How does a small protein grip a surface that mixes exposed backbone, greasy side chains and flexible lysines? Backbone needs hydrogen-bond partners, hydrocarbon needs cover, and charges need water or an opposite charge. That is the problem posed by this site on a LytTr DNA-binding domain-containing protein from Spirosomataceae.

Target sequence: MKKCINADPHDIVMLKAEANYTVYYFKNGEKYISGFTLKIHEEKEELKSFIRVNRSHLLNPEHIKKLKTKDKVTRILMSNGVETHVSRRRNPFKAAL

The starting binder, 81 residues with a short strand and four helices: SEVTLDAEKAGMFFLFLRMLKKNHPKAFKKLMKKSPEEIVEWVNKVGDEFFAKVKKKGKKFKNLEEAAADFTEMAAKKLLQ

A model of the two together, with the target as the first chain:
């Protein structure tokens, strides 16, 4: 699969799906917008360690600041202040990530 | 009833579950018998033990994935004993 950007994965906090495109969030606060879907980006070798937690969020585990589990719901806080959750479909306690 | 993982343990958690299921499916099945909060609490406690041993031995990891791999091997042994 061809690389979409020339960036060090350590600098990427997360990717987020928007409508028909994907937004890369960098640690310096910059963004990159790709016309490819999150599913395509998720399969890239350089993003292999990233964790798809729901239909719209692919997270760099190096940038996870905190994880909270309450009432079987897992919430994740990223280093850039974004908060998201693990969907029921991708629940790590039933299905492998 | 809220269980929290911080920083290194939070990042390692998902990589750990992925590796445990792939490389130690019996240990994974045993862990999955616990409730979600119990799993996170267990990882928190075993994670503290793991990082204490890492510090005592002066071991350094190249990246989070290497730390997660070593943690996974330790955790699998504990789950299967």

All structures and outcomes here are computed, so experiments could tell a different story. Each step makes three substitutions in the parent, the best design so far.

## Step 1: T4N, F13N, M32L

The binder's Thr4 rests against target Lys66 and Lys68, Phe13 against Leu67 and Phe93, and Met32 against Phe93. Relative to the parent, this variant is predicted to bind far worse. No reliable complex emerges. Replacing Phe13's hydrophobic ring with a small amide is a plausible cause.

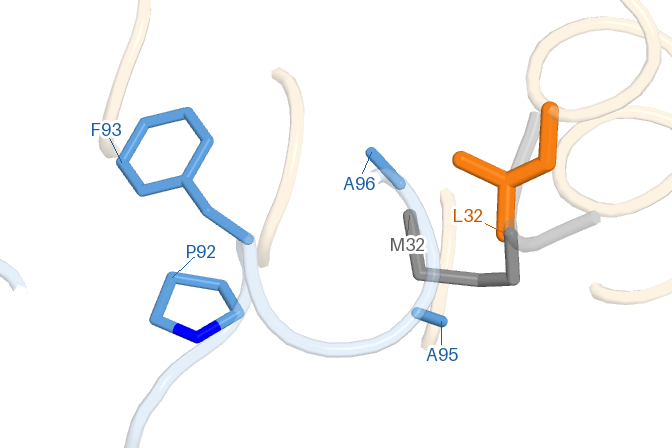
M32L near target Pro92 and Phe93, with the old side chain gray, the new one orange and target residues blue. Each close-up shows one of several predicted models, with close polar atoms joined by dashes; a bond that most other predictions lack is treated as absent in the text.

## Step 2: L17M, E37K, V40R

The binder's Leu17 touches target Pro92, Val40 touches Leu67 and Phe93, and Glu37 hydrogen-bonds to the backbone of Asp71 and Lys72. Following these substitutions, the binder is expected to hold far less tightly. Its placement is again uncertain, perhaps because Arg40 brings charge into a greasy patch.

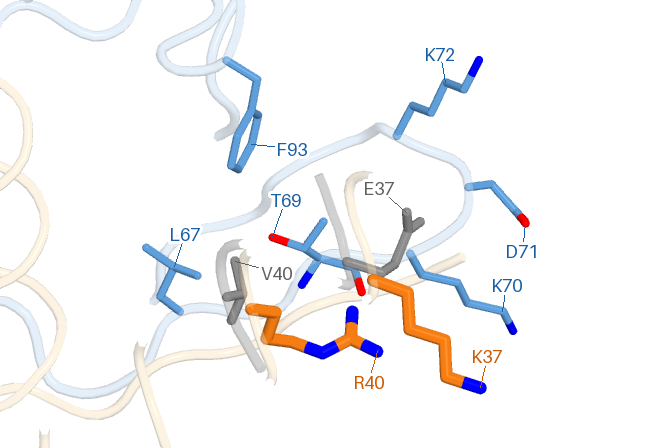
E37K and V40R laid onto the parent's pose, near target Leu67, Asp71, Lys72 and Phe93.

## Step 3: M19N, V54A, K56R

None of these helical binder residues keeps contact with the target. The short version: better predicted binding, and this becomes the parent. The replacements make no lasting contacts either, so the interface doesn't explain the gain.

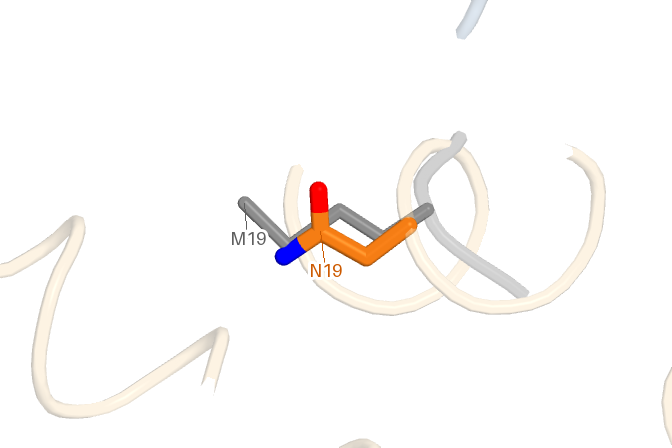
M19N, with no target residue close enough to draw.

## Step 4: F13W, F28R, M32K

The binder's Phe13 and Met32 share target Phe93, while Phe28 has no regular partner. For this variant, modelled affinity falls sharply. Trp13 keeps the old contacts, but Lys32 leaves Phe93 and binder Val40 loses target Leu67. Extra bulk and charge may disturb this hydrophobic cluster.

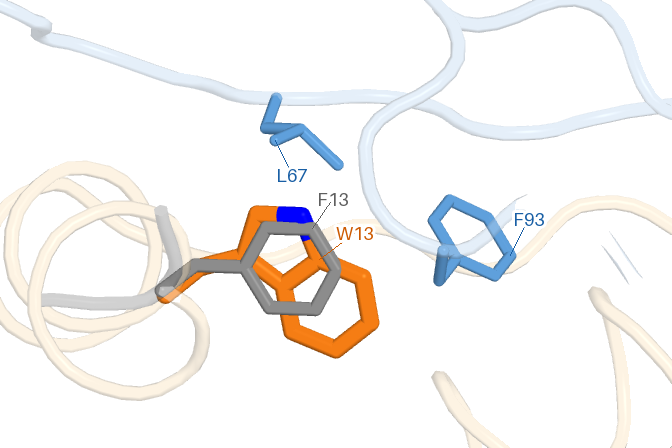
F13W beside target Leu67 and Phe93.

## Step 5: S1G, A10V, M32Q

The binder's Ser1 grazes target Thr69 and Lys70, Ala10 meets Lys66, and Met32 meets Phe93. Against the parent, predicted binding is much worse. Gln32 hydrogen-bonds to the backbone of target Phe93 and Lys94. Val10 adds contacts with Ile64 and Leu67, yet binder Val40 loses Leu67, suggesting that the branched valine wedges the surfaces apart.

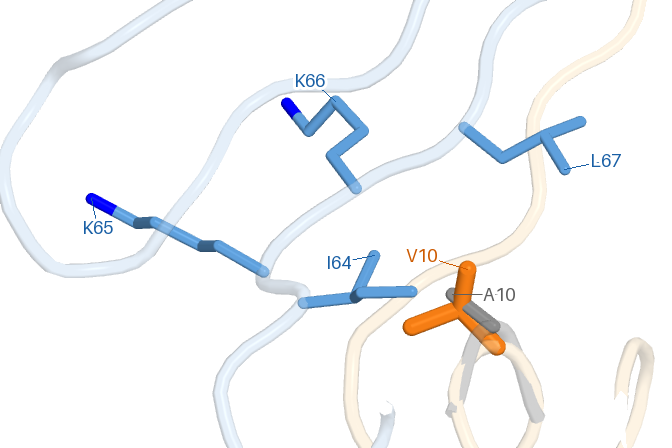
A10V against target Ile64, Lys66 and Leu67.

## Step 6: L5A, L15V, E65R

The binder's Leu5 meets target Leu67 through backbone and side chain, Leu15 touches Ser49 and Pro61, and Glu65 hydrogen-bonds to Ser49. After these changes, the expected grip is far weaker. Ala5 retains its contacts, but both links to Ser49 vanish. Shortening two leucines probably also buries less hydrocarbon.

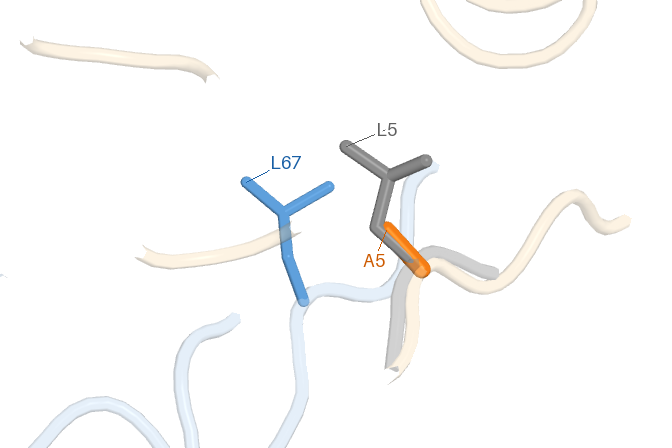
L5A beside target Leu67.

## Step 7: L5Q, F13I, K21R

The binder's Leu5 and Phe13 both cover target Leu67, and Lys21 has no steady partner in this parent. In brief, predicted binding is worse. Gln5 keeps the backbone bond, Ile13 reaches only Phe93, and Arg21 skims Pro92. Leu67 likely suffers from a more polar neighbor and the missing ring.

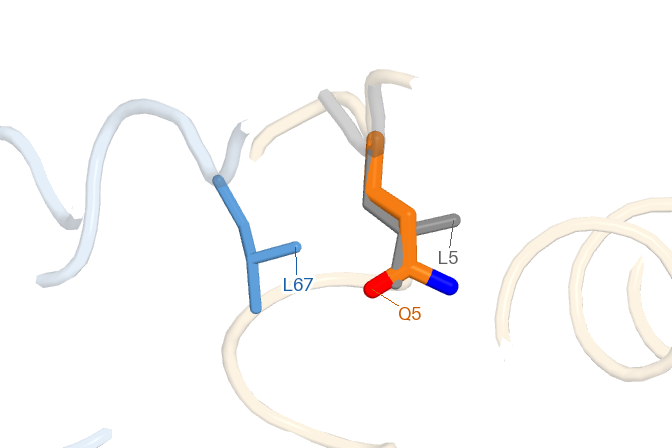
L5Q beside target Leu67.

## Step 8: A67K, D70E, K77P

These residues in the binder's fourth helix have no stable target contacts. Computed affinity rises, making this the new parent. The replacements add no contacts, and binder Glu65 even loses its bond to target Ser49, so the cause is unclear.

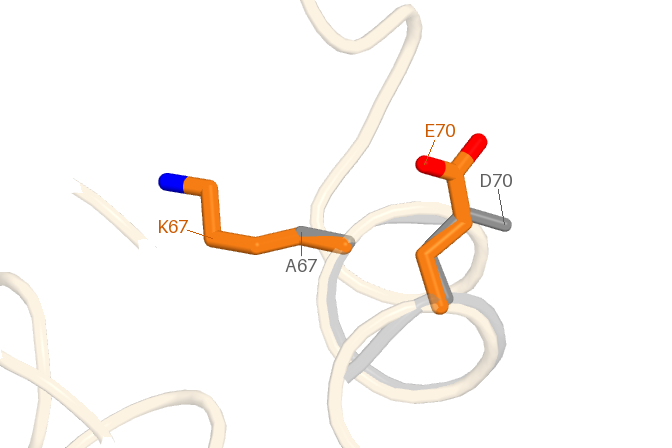
A67K and D70E, with no target residue within drawing range.

## Step 9: V3H, L5W, R18M

The binder's Val3 and Leu5 pair with the backbone of target Thr69 and Leu67, while Arg18 hydrogen-bonds to the backbone of Lys48 and Phe50. Compared with the parent, the variant is predicted to bind far worse. Strand pairing survives, but Met18, now against Ser49 and Leu97, cannot donate arginine's hydrogen bonds. Bulky Trp5 may contribute too, since binder Phe13 loses Leu67.

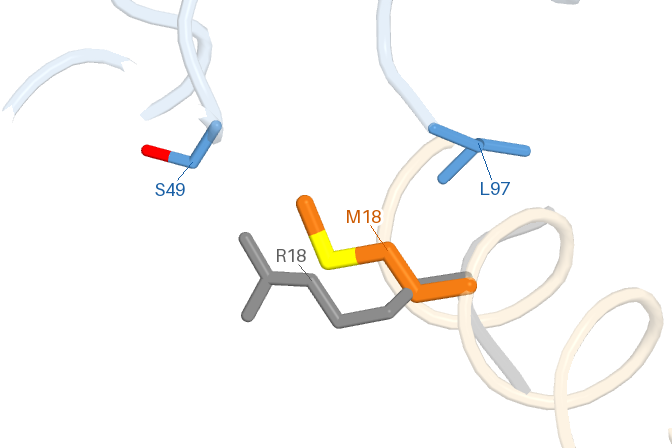
R18M near target Ser49 and Leu97, with the old binder laid onto the new pose.

## Step 10: K21R, K29E, K57E

Of these binder lysines, only Lys21 touches the target, at Ala96. With these substitutions, binding should be about as tight as the parent's, by prediction. Arg21 also reaches Leu97, and the charge reversals apparently sit too far out to matter.

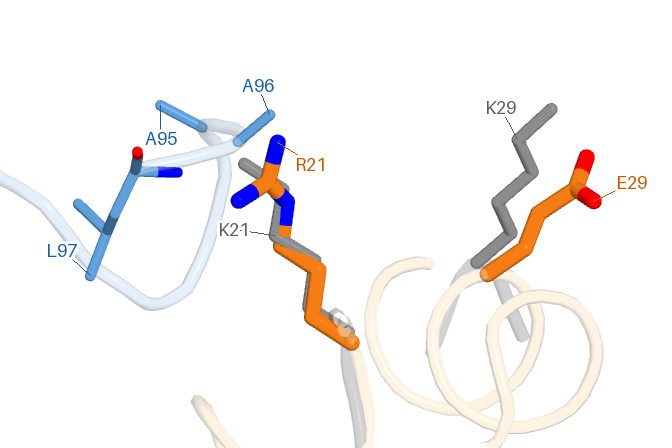
K21R and K29E, with target Ala96 and Leu97.

## Step 11: K21R, K29E, N63S

The same binder pair, with Lys21 against target Ala96, joins a change at Asn63, a loop residue outside the interface. The upshot: no predicted change. Arg21 keeps Ala96, consistent with one long cation standing in for another.

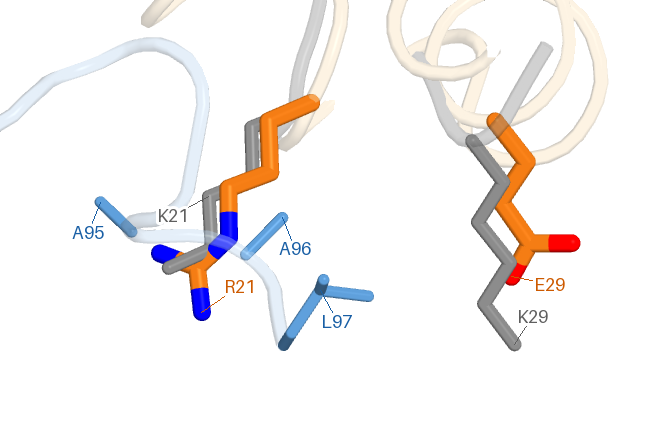
K21R and K29E, with target Ala95, Ala96 and Leu97.

## Step 12: W42F, N44D, P77K

None of these binder residues holds the target, and P77K restores the original lysine. Modelled affinity stays level. No contacts appear at these positions, and the result suggests that step 8's gain doesn't depend on proline.

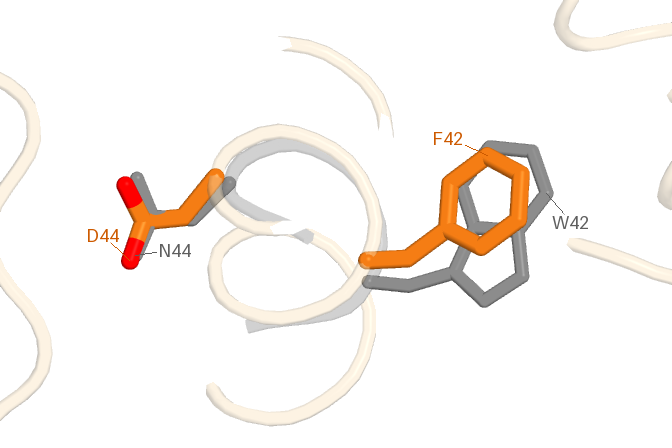
W42F and N44D, with no target residue near enough to show.

## Step 13: G11W, K21W, P36W

The binder's Gly11 grazes target Pro61 and Ile64, Lys21 touches Ala96, and Pro36 touches Lys72. Relative to the parent, expected binding is far worse. The tryptophans meet Pro61, Ala96 and Pro92 respectively, but binder Phe13 loses Phe93 and Phe14 loses Val86. Large rings at the rim may unseat the center.

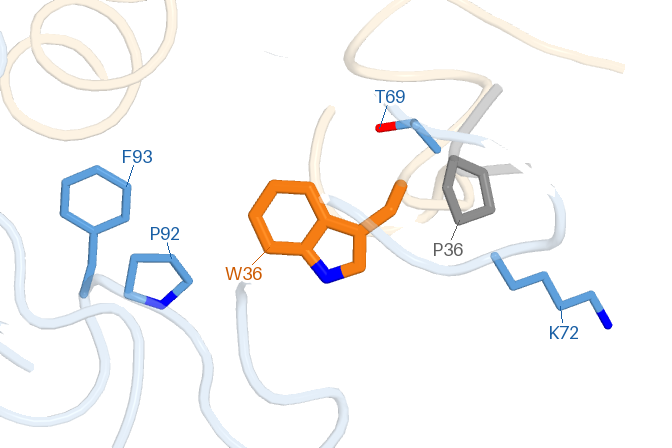
P36W among target Lys72, Pro92 and Phe93.

## Step 14: K21S, M32Q, E65L

The binder's Lys21 meets target Ala96, Met32 meets Phe93, and Glu65 lies near the like-charged Glu62. Following these substitutions, the binder is predicted to hold about as tightly as the parent. Ser21 keeps Ala96, Leu65 brushes Ser49, and Gln32 again bonds to target backbone. Tolerance of M32Q points toward A10V as step 5's problem.

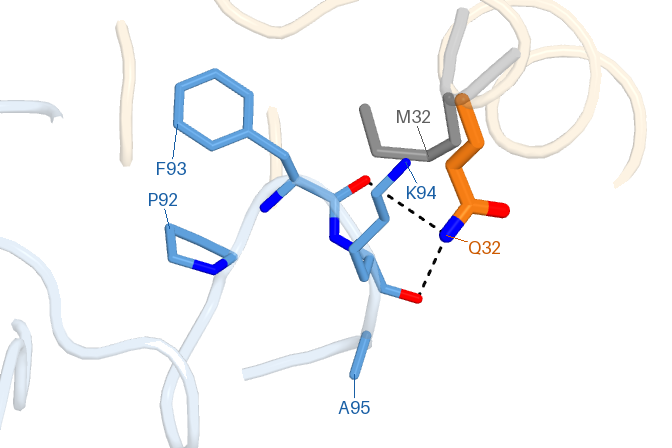
M32Q beside target Phe93 and Lys94.

## Step 15: V3A, F28I, E37K

The binder's Val3 pairs with target Thr69, Phe28 skims Pro92 and Ala96, and Glu37 bonds to the backbone of Asp71 and Lys72. In short, predicted binding is about the same. Ala3 keeps its backbone bond, while Ile28 and Lys37 lose contact. Glu37's bonds look dispensable, shifting suspicion in step 2 toward V40R or L17M.

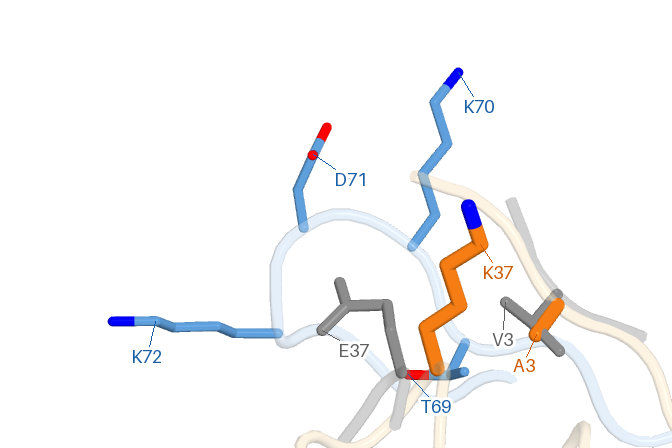
V3A and E37K near target Thr69, Asp71 and Lys72.

## Step 16: T4E, M32D, E37H

The binder's Thr4 lies against target Lys66 and Lys68, Met32 against Phe93, and Glu37 against Thr69 and the following loop. For this variant, computed affinity holds level. Glu4 keeps both lysines, Asp32 brushes Lys94, and His37 only grazes Thr69. Acids near lysines might offset the lost contacts.

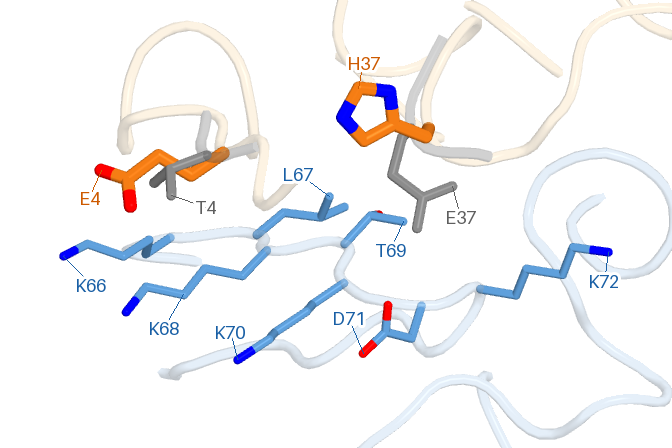
T4E and E37H along target Lys66, Lys68 and Thr69.

## Step 17: A7S, G11R, M32Q

The binder's Ala7 pairs with target Lys65's backbone, Gly11 skims Pro61 and Ile64, and Met32 touches Phe93. Against the parent, predicted binding is about equal. Ser7 preserves the pairing, Gln32 bonds to target backbone, and Arg11 reaches Pro61, Glu62 and Ile64. These contacts may balance the loss of binder Glu2's salt bridge to target Lys68.

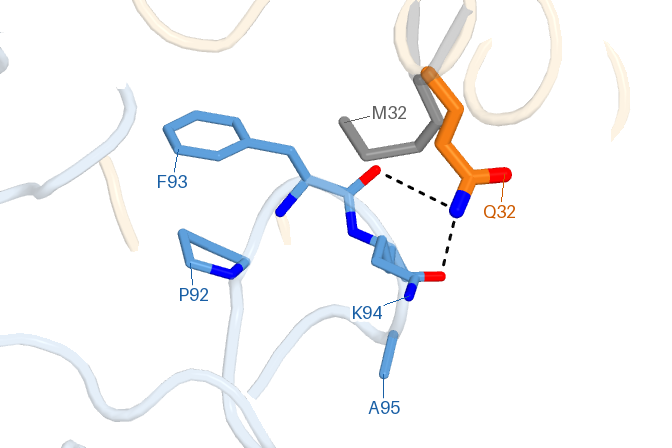
M32Q near target Pro92, Phe93 and Lys94.

## Step 18: L5I, A10W, L64A

The binder's Leu5 covers target Leu67, Ala10 meets Lys66, and Leu64 touches Pro61 and Glu62. After these changes, the expected hold is far looser. Ile5 keeps only its backbone bond, and Ala64 scarcely reaches Glu62. Trp10 presses against Ile64, Lys66 and Leu67, while binder Arg18 loses its bond to target Phe50. Crowding at position 10 is again plausible, though not isolated.

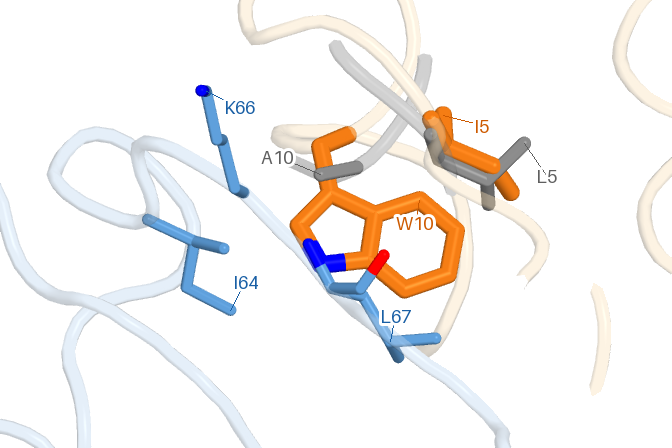
A10W and L5I against target Ile64, Lys66 and Leu67.

## What this target wants

The best design comes from step 8. It carries M19N, V54A, K56R, A67K, D70E and K77P, none in steady contact with the target, and is predicted to bind better than the start.

Final sequence: SEVTLDAEKAGMFFLFLRNLKKNHPKAFKKLMKKSPEEIVEWVNKVGDEFFAKAKRKGKKFKNLEEKAAEFTEMAAPKLLQ

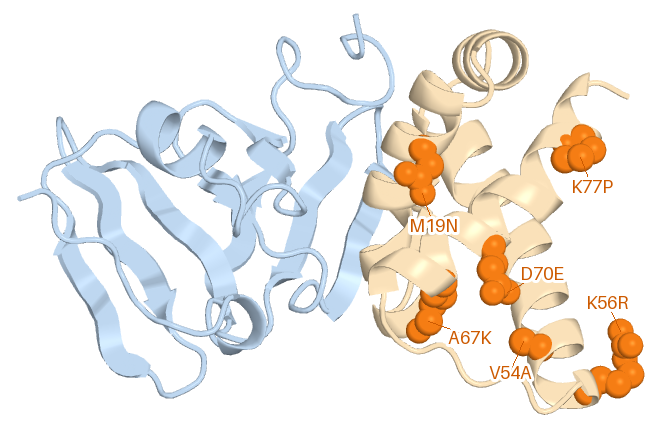
The final complex, with the target pale blue, the binder pale orange and side chains that differ from the start as orange spheres.

The predictions favor backbone pairing from binder positions 3, 5 and 7 to target Thr69, Leu67 and Lys65. Beside that strand, they favor a snug hydrophobic cluster, with binder Leu5, Phe13 and Val40 covering target Leu67, and the latter two also covering Phe93. Binder Phe14, never substituted, sits among target Ile51, Ile64, Leu67, Ile76, Val86 and Pro92. Position 10 seems to need a small side chain, and position 18 a hydrogen-bond donor like arginine.

Binder positions 21, 32 and 37 accept several polar residues, though without predicted gain. Because substitutions came in groups, individual preferences remain inferences. The pattern argues against putting polar groups or charge into the central cluster, trimming the interface leucines, or adding bulk where the surfaces already meet.